# A helical minibinder against Candida albicans ATG10

The starting design is a 66-residue, three-helix minibinder with no well-defined resting place on its target, the ubiquitin-like-conjugating enzyme ATG10 from Candida albicans. All structures and binding effects described here are computed predictions, not experimental observations.

Target sequence: MITNQQFNDNIEEFISIMLANLKLKGTDFEFSVNNNYVNKWNIDKMYSFVSVSVKQLRIDFTISFDDLYGVPLLNMRLYDNDTFLTSPMAQRTLAVGICRVDLHNHHLLQQPWLQVHPCETLQTIDSHLKNTPTCKYNSVIQYLCCWFGLYGLPSIFPQFSVRPNIYINNVQSCKIK

Starting binder: MTEKQLELLKSSFDFLYTFNSDDYDEEPAEKIMDFAIDVFLKRFPGVDKEEVKKKMREYIKKELKQ

This is the structural model for those sequences.
Amino acid sequence: MITNQQFNDNIEEFISIMLANLKLKGTDFEFSVNNNYVNKWNIDKMYSFVSVSVKQLRIDFTISFDDLYGVPLLNMRLYDNDTFLTSPMAQRTLAVGICRVDLHNHHLLQQPWLQVHPCETLQTIDSHLKNTPTCKYNSVIQYLCCWFGLYGLPSIFPQFSVRPNIYINNVQSCKIK
Amino acid sequence: MTEKQLELLKSSFDFLYTFNSDDYDEEPAEKIMDFAIDVFLKRFPGVDKEEVKKKMREYIKKELKQ
Repeated sequence: MITNQQFNDNIEEFISIMLANLKLKGTDFEFSVNNNYVNKWNIDKMYSFVSVSVKQLRIDFTISFDDLYGVPLLNMRLYDNDTFLTSPMAQRTLAVGICRVDLHNHHLLQQPWLQVHPCETLQTIDSHLKNTPTCKYNSVIQYLCCWFGLYGLPSIFPQFSVRPNIYINNVQSCKIK
Repeated sequence: MTEKQLELLKSSFDFLYTFNSDDYDEEPAEKIMDFAIDVFLKRFPGVDKEEVKKKMREYIKKELKQ
């Protein structure tokens, strides 16, 4: 579990690391990052925004912090050929039965966004991390990476991945496989 | 287990391993695999755990040899 302050202090670094390591499997297709930023909604609330495109699909997502549950939140919008996908159409575009998403009013932006349910899995993350060896990143970054791997783009669009092993530490040089 | 389900699990493992382990250490790979499978089976309770473990061990052996 992390605090809102820990999230705020690390979200910018996390997004940088995530985008540097994000890759599509198959290597013949590339995604593009259309835009990304971290914004301060008020003095204590930060969120990230990322827009990525793969062929005709555009995925806009935000990462923010939910004080009520003490967890990060993923909100999304999907566009197919610039057409906004409603909740049923988005569910059919996402991997069926892999994630449950519902349309909610975004707790910061005050607009309808798809949301992945945050609850029970985050307790599982805390339990696992207590038994995990020290990693190359601080514990907050490690937590956000764990959370993203379970509920971020890999959980919604599993063709997004990173390469395992040594070459991920060198984000500018290594080509794997 | 469907091919899409397996690709999700592989993708989740790749992210977890990349950011939560030392390079070249096989012991964390098994612990991270077990964690990823535990989360996976909560989402897909009808999937056979032993089939999943077998396929993930094959994947991990392949990827760690590169």

Each design is made from the best one so far, the incumbent, and compared with it. Mutations are always in the binder.

## The helical scaffold and the face of helix 1

The first design combines R43I in helix 2 with Q66W at the C-terminus. With the starting pose uncertain, neither original residue has an identifiable partner. Predicted affinity decreases, and both mutations are dropped. The binder still finds no definite position, so there are no contacts to explain the loss.

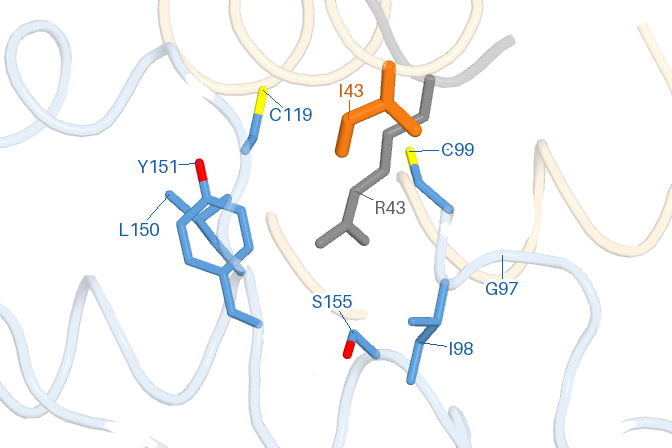
R43I near target Ile98, Leu150 and Tyr151, with the old side chain in gray, the new one in orange and target residues in blue. Only one of the repeated predictions is pictured each time, with dashes for its possible hydrogen bonds; the description keeps to bonds found in a majority of the models.

E7D shortens an acidic side chain in helix 1, again one with no assignable contacts. Predicted affinity is essentially unchanged, and Glu7 stays. Asp7 can be placed against target Pro158, but that contact brings no evident advantage.

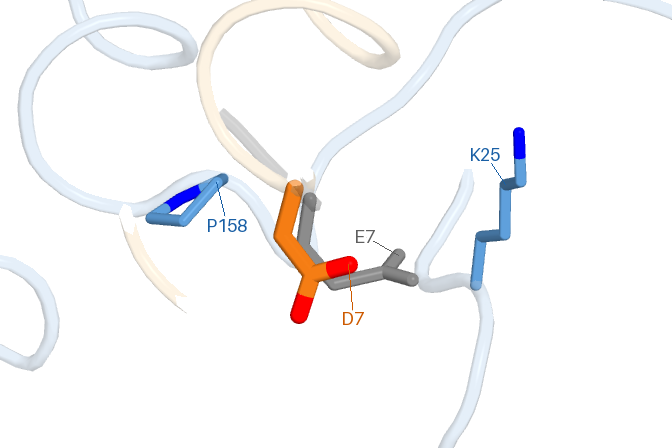
E7D with target Lys25 and Pro158.

Next come S11A and F15Y in helix 1, with N20R in the following loop, all at positions whose partners are so far undefined. Predicted affinity increases, making this the incumbent. Ala11 rests against target Pro158, and its backbone hydrogen-bonds to Ser161. Tyr15 settles among target Cys145, Phe148, Gly149, Pro154 and Val162, while Arg20 only grazes Gln172. Seating helix 1 on this largely nonpolar surface probably helps, though the credit cannot be divided among the mutations.

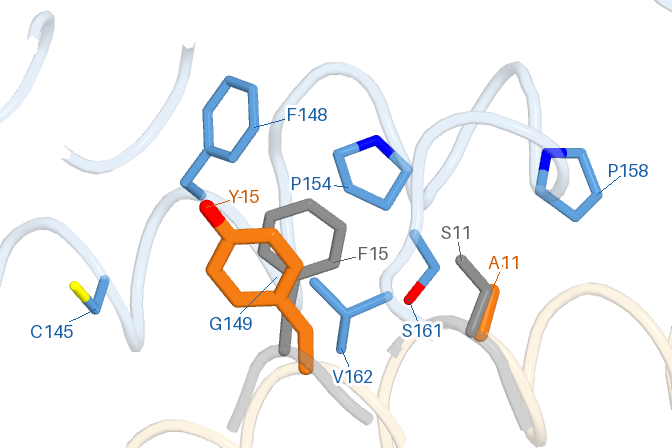
F15Y and S11A with target Cys145, Phe148, Pro154, Pro158 and Ser161.

L8Q, Y17R and T18Y span helix 1 and its exit. In the incumbent, Leu8 lies against target Ser155, Ile156 and Pro158, Tyr17 against Pro164, and Thr18 against Val162. There is little change in predicted affinity, and the set is not kept. In a shifted pose, Gln8 hydrogen-bonds to the target backbone at Ala95 and Ser155, Arg17 to Asn165, and Tyr18 to Asn170. These gains may merely offset losses elsewhere, including the backbone hydrogen bond from binder Ala11.

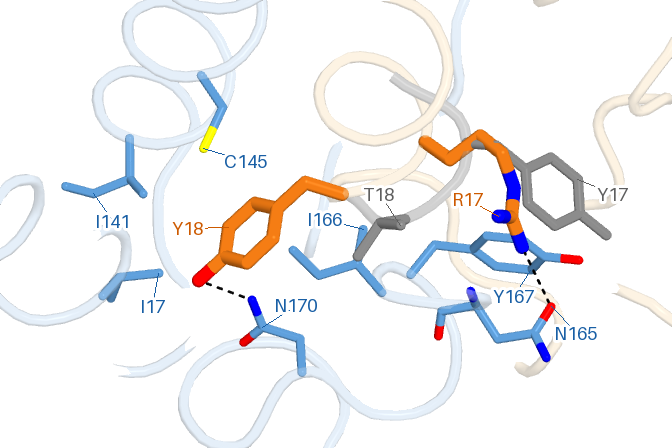
T18Y and Y17R with target Ile17, Asn165, Tyr167 and Asn170.

## Helices 2 and 3

F35S removes a helix 2 ring that contacts target His128, Cys146 and Leu150. Predicted affinity probably decreases, so Phe35 remains. Serine only brushes His128, and the binder shifts, taking its Ala11 away from target Pro158. A small polar side chain seems a poor cover for this mostly hydrophobic patch.

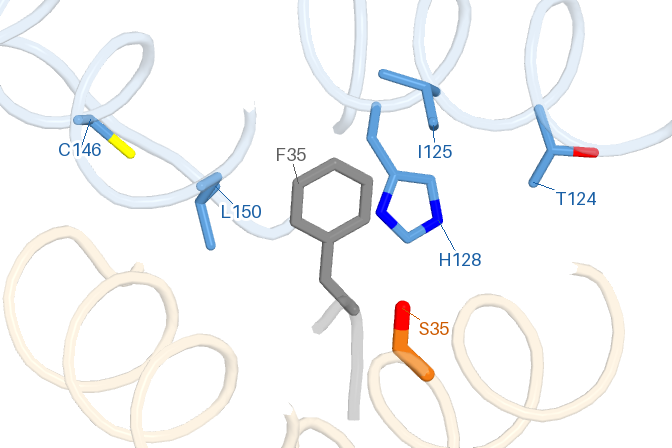
F35S with target His128, Cys146 and Leu150.

In helix 3, L64Y replaces a leucine that leans on target Pro164. Predicted affinity holds about level, and the incumbent stands. The tyrosine finds no lasting partner, while the pose adjusts and binder Asp14 gains a salt bridge to target Lys25. The leucine's contact appears either minor or readily compensated.

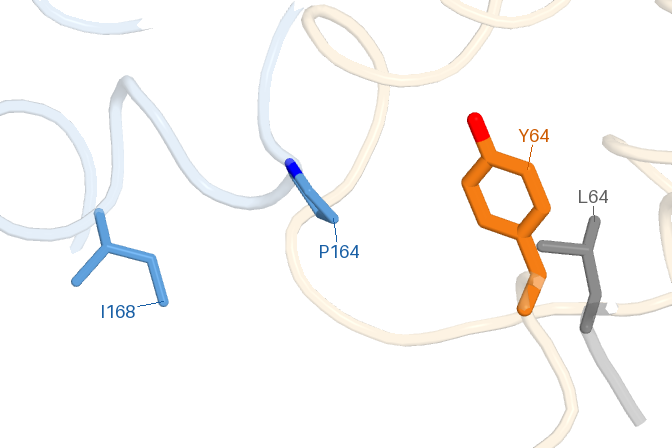
L64Y with target Pro164 and Ile168.

## Helix 1 and the connection to helix 2

Y24Q alters the loop between the first two helices, where the tyrosine touches target Thr132 and Pro133. The result is about the same predicted affinity, and Tyr24 is retained. Glutamine makes no persistent contact and the pose moves, suggesting that this ring is not an essential anchor.

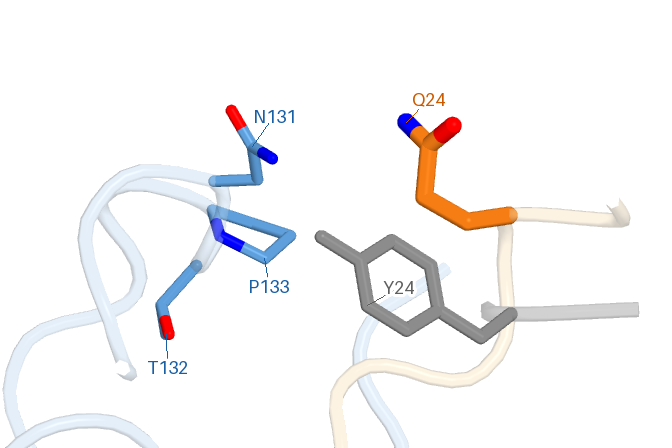
Y24Q with target Asn131, Thr132 and Pro133.

S12A takes the hydroxyl from a helix 1 serine that hydrogen-bonds to the backbone of target Gly149. Predicted affinity increases, and Ala12 is carried forward. It makes only glancing contact with target Gly149 and Leu150, but elsewhere binder Asp22 gains a salt bridge to Lys136, and binder Arg43 a hydrogen bond to the Gly97 backbone. Alanine favors helices and is cheaper to remove from water than serine, which may outweigh the lost bond.

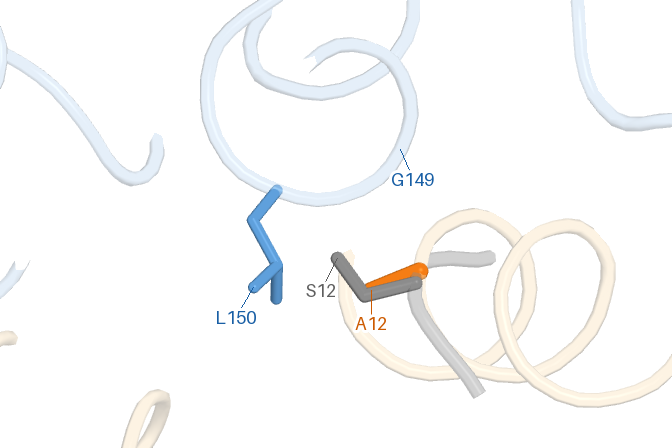
S12A with target Gly149 and Leu150.

The next design pairs S21A in the loop with P28L in helix 2. Ser21 hydrogen-bonds to the backbone of target Thr134 and touches Cys135, whereas Pro28 has no consistent partner. A large increase in predicted affinity follows, and both mutations join the incumbent. Ala21 scarcely reaches target Lys136, and Leu28 meets Thr132. Farther away, binder Glu7 and Asp14 form salt bridges with target Lys25 and Lys23, respectively, and Tyr15 reaches target Met18. Replacing proline may regularize helix 2, or releasing the serine's bond may let the binder seat better. The modest local contacts alone hardly explain so large a gain.

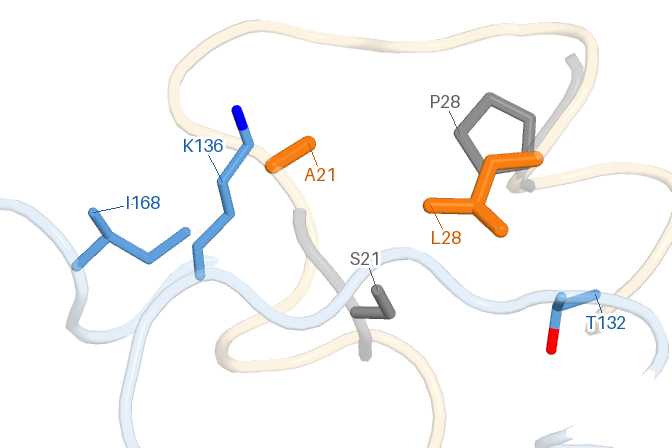
S21A and P28L with target Thr132 and Lys136, the old binder superimposed on the new pose.

## The pocket around target Phe148

Y15F returns position 15 to phenylalanine. The tyrosine occupies a pocket lined by target Met18, Cys145, Phe148, Gly149, Pro154, Ser161 and Val162, and hydrogen-bonds to the Phe160 backbone. Predicted affinity hardly moves, so Tyr15 stays. Phenylalanine keeps the same pocket neighbors without the hydrogen bond. The hydroxyl therefore seems dispensable here, a caution against crediting it for the earlier gain.

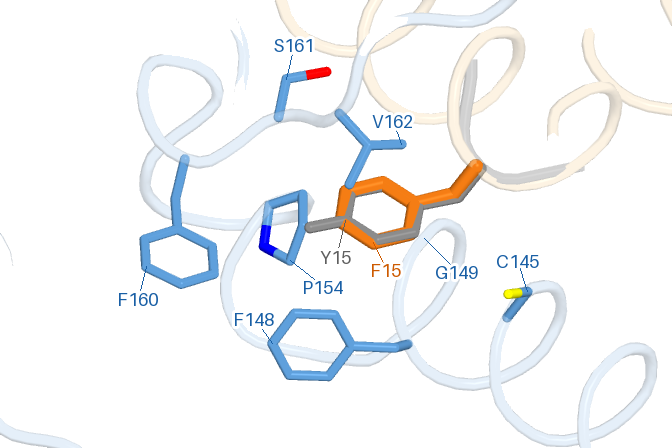
Y15F with target Phe148, Pro154, Phe160 and Val162.

Y15M, T18L and L28S change that pocket residue along with Thr18, which hydrogen-bonds to the target backbone at Arg163 and Ile166, and Leu28, which touches target Thr132. Together they decrease predicted affinity and are discarded. Met15 still occupies the pocket but misses target Pro154 and Ser161. Leu18 makes nonpolar contacts with target Cys145, Ile166 and Val171 without the threonine's hydrogen bonds, and Ser28 has no stable partner. Any of these changes could contribute, as could the loss of the helix 1 salt bridges.

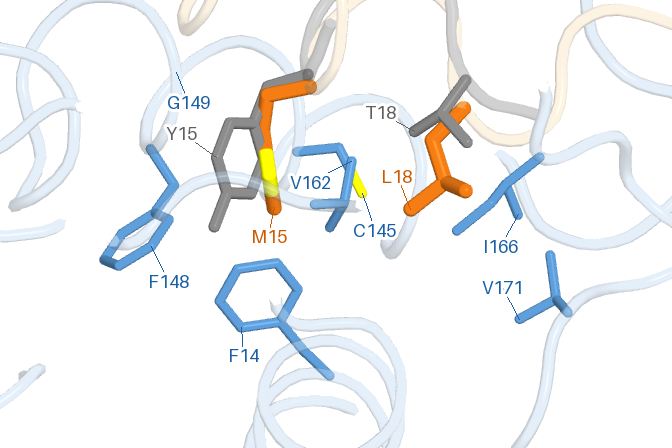
Y15M and T18L with target Phe14, Cys145, Phe148, Ile166 and Val171.

## Aromatic contacts across the interface

F35H puts an imidazole where the helix 2 phenyl ring now lies against target Thr124, His128 and Leu150. Predicted affinity decreases sharply, and the mutation is rejected. The binder can no longer be placed reliably. Taken with the serine result, this suggests a need for hydrophobic bulk that a polar ring does not meet, although no contacts are available to explain the severity.

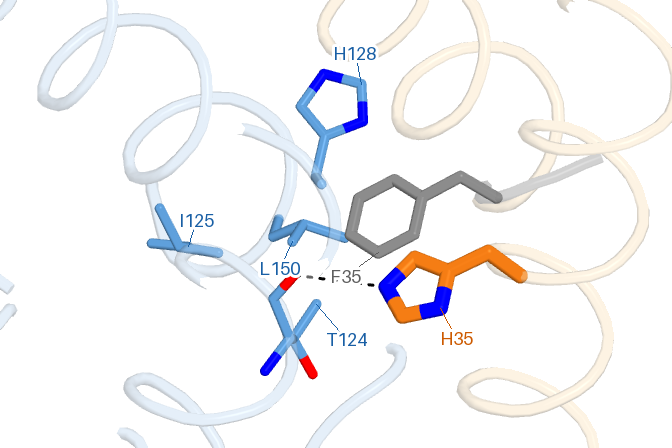
F35H with target Thr124, Ile125, His128 and Leu150.

F44Y adds a hydroxyl to a ring that sits in the loop after helix 2 and touches target Ile98. A decrease in predicted affinity is likely, though not certain, and Phe44 is kept. Tyrosine trades Ile98 for contact with target Gly97 and a hydrogen bond to its backbone. That bond may not repay the lost nonpolar contact, especially as binder Glu7 also loses its salt bridge.

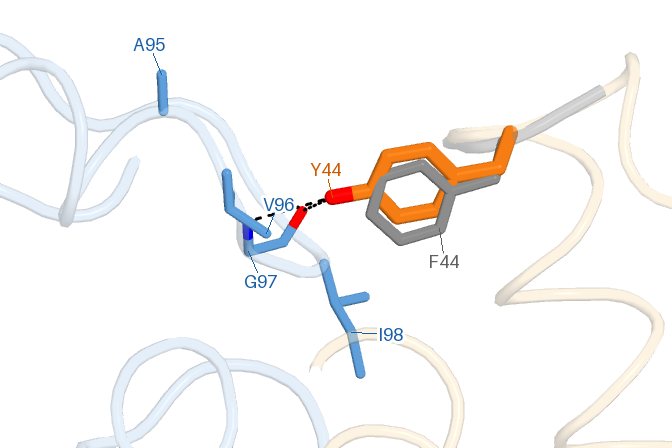
F44Y with target Gly97 and Ile98.

Y15W enlarges the ring that fills the pocket by target Phe148 and bonds to the Phe160 backbone. Predicted affinity stays much the same, leaving tyrosine in place. Tryptophan preserves that hydrogen bond and most of the pocket contacts. The site apparently accepts phenylalanine, tyrosine or tryptophan without rewarding extra size.

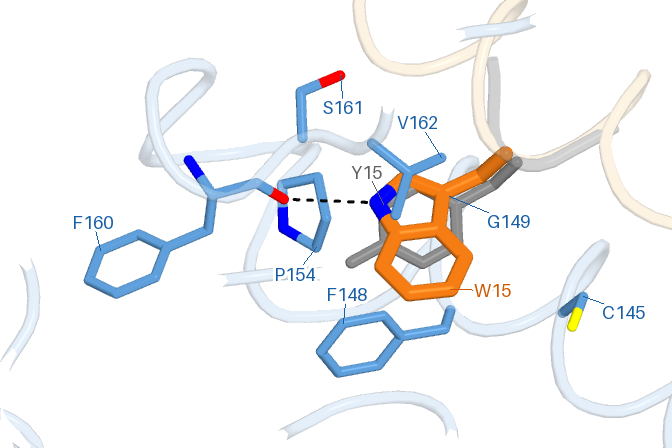
Y15W with target Cys145, Phe148, Pro154 and Phe160.

## The loop after helix 1

T18D and R20N change two hydrogen-bonding residues. Thr18 bonds to the target backbone at Arg163 and Ile166, while Arg20 bonds to target Thr132 and lies against Gln142. Predicted affinity decreases steeply, and neither mutation is kept. Both new residues turn to target Tyr167, Asn20 bonding to its backbone, and the shifted pose costs helix 1 contacts with target Lys25, Ile156 and Pro158. Charged aspartate cannot donate a hydrogen bond as threonine does, which may unseat the loop, but losing the arginine could matter as much.

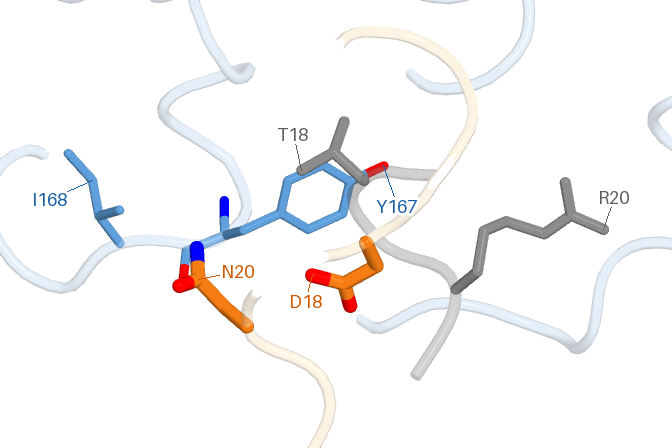
R20N and T18D with target Tyr167 and Ile168, the old binder superimposed on the new pose.

F19A trims a loop ring nestled among target Ile17, Tyr137, Ile141, Cys145 and Tyr167, on a residue whose backbone pairs with that of Lys136. This decreases predicted affinity, so Phe19 stays. Alanine keeps the Cys145 contact and makes a backbone hydrogen bond to target Gln142, but loses the other partners. A methyl group is presumably too small for this hydrophobic site.

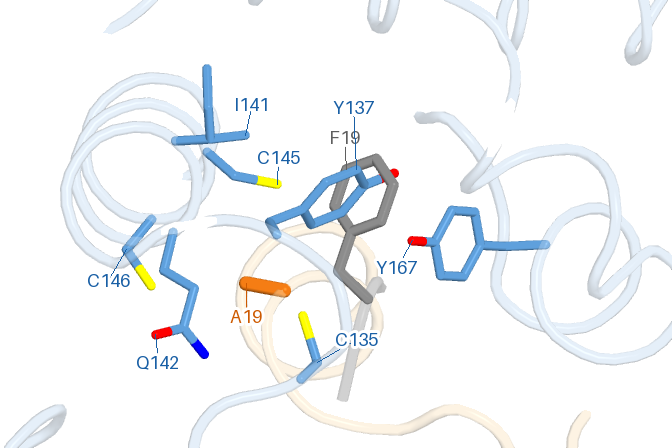
F19A with target Tyr137, Ile141, Gln142, Cys145 and Tyr167.

## The whole interface

The best design overall is the incumbent established by S21A and P28L, which also carries S11A, S12A, F15Y and N20R. Its modelled interface is well defined, and its predicted affinity is far above that of the start.

Final binder: MTEKQLELLKAAFDYLYTFRADDYDEELAEKIMDFAIDVFLKRFPGVDKEEVKKKMREYIKKELKQ

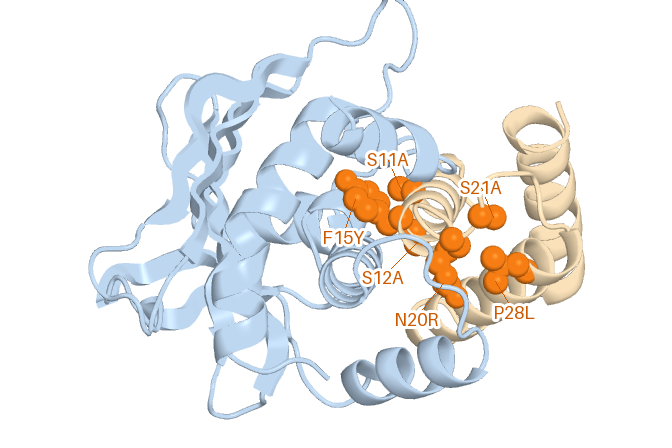
The final complex, with the target in pale blue, the binder in pale orange and side chains that differ from the start as orange spheres.

The predictions favor a binder built around large hydrophobic side chains: an aromatic at position 15 in the target's Phe148 pocket, phenylalanine at 19 against target Tyr137 and Ile141, and phenylalanine at 35 against target His128 and Leu150. At 44, beside target Ile98, phenylalanine is probably preferable to tyrosine. They also favor alanine at 12 and, as parts of combined changes, alanine at 11 and 21 and leucine at 28.

Around this core, the favored design places binder Thr18 against the target backbone, Arg20 by target Thr132, and acidic residues at 7, 14 and 63 opposite target Lys25 and Lys23, although the helix 1 salt bridges can be lost without a clear predicted cost. The predictions argue against polar residues at 35, trimming position 19 to alanine, and pairing aspartate at 18 with asparagine at 20. On this surface, they reward keeping the hydrophobic sites filled more consistently than adding hydrogen bonds.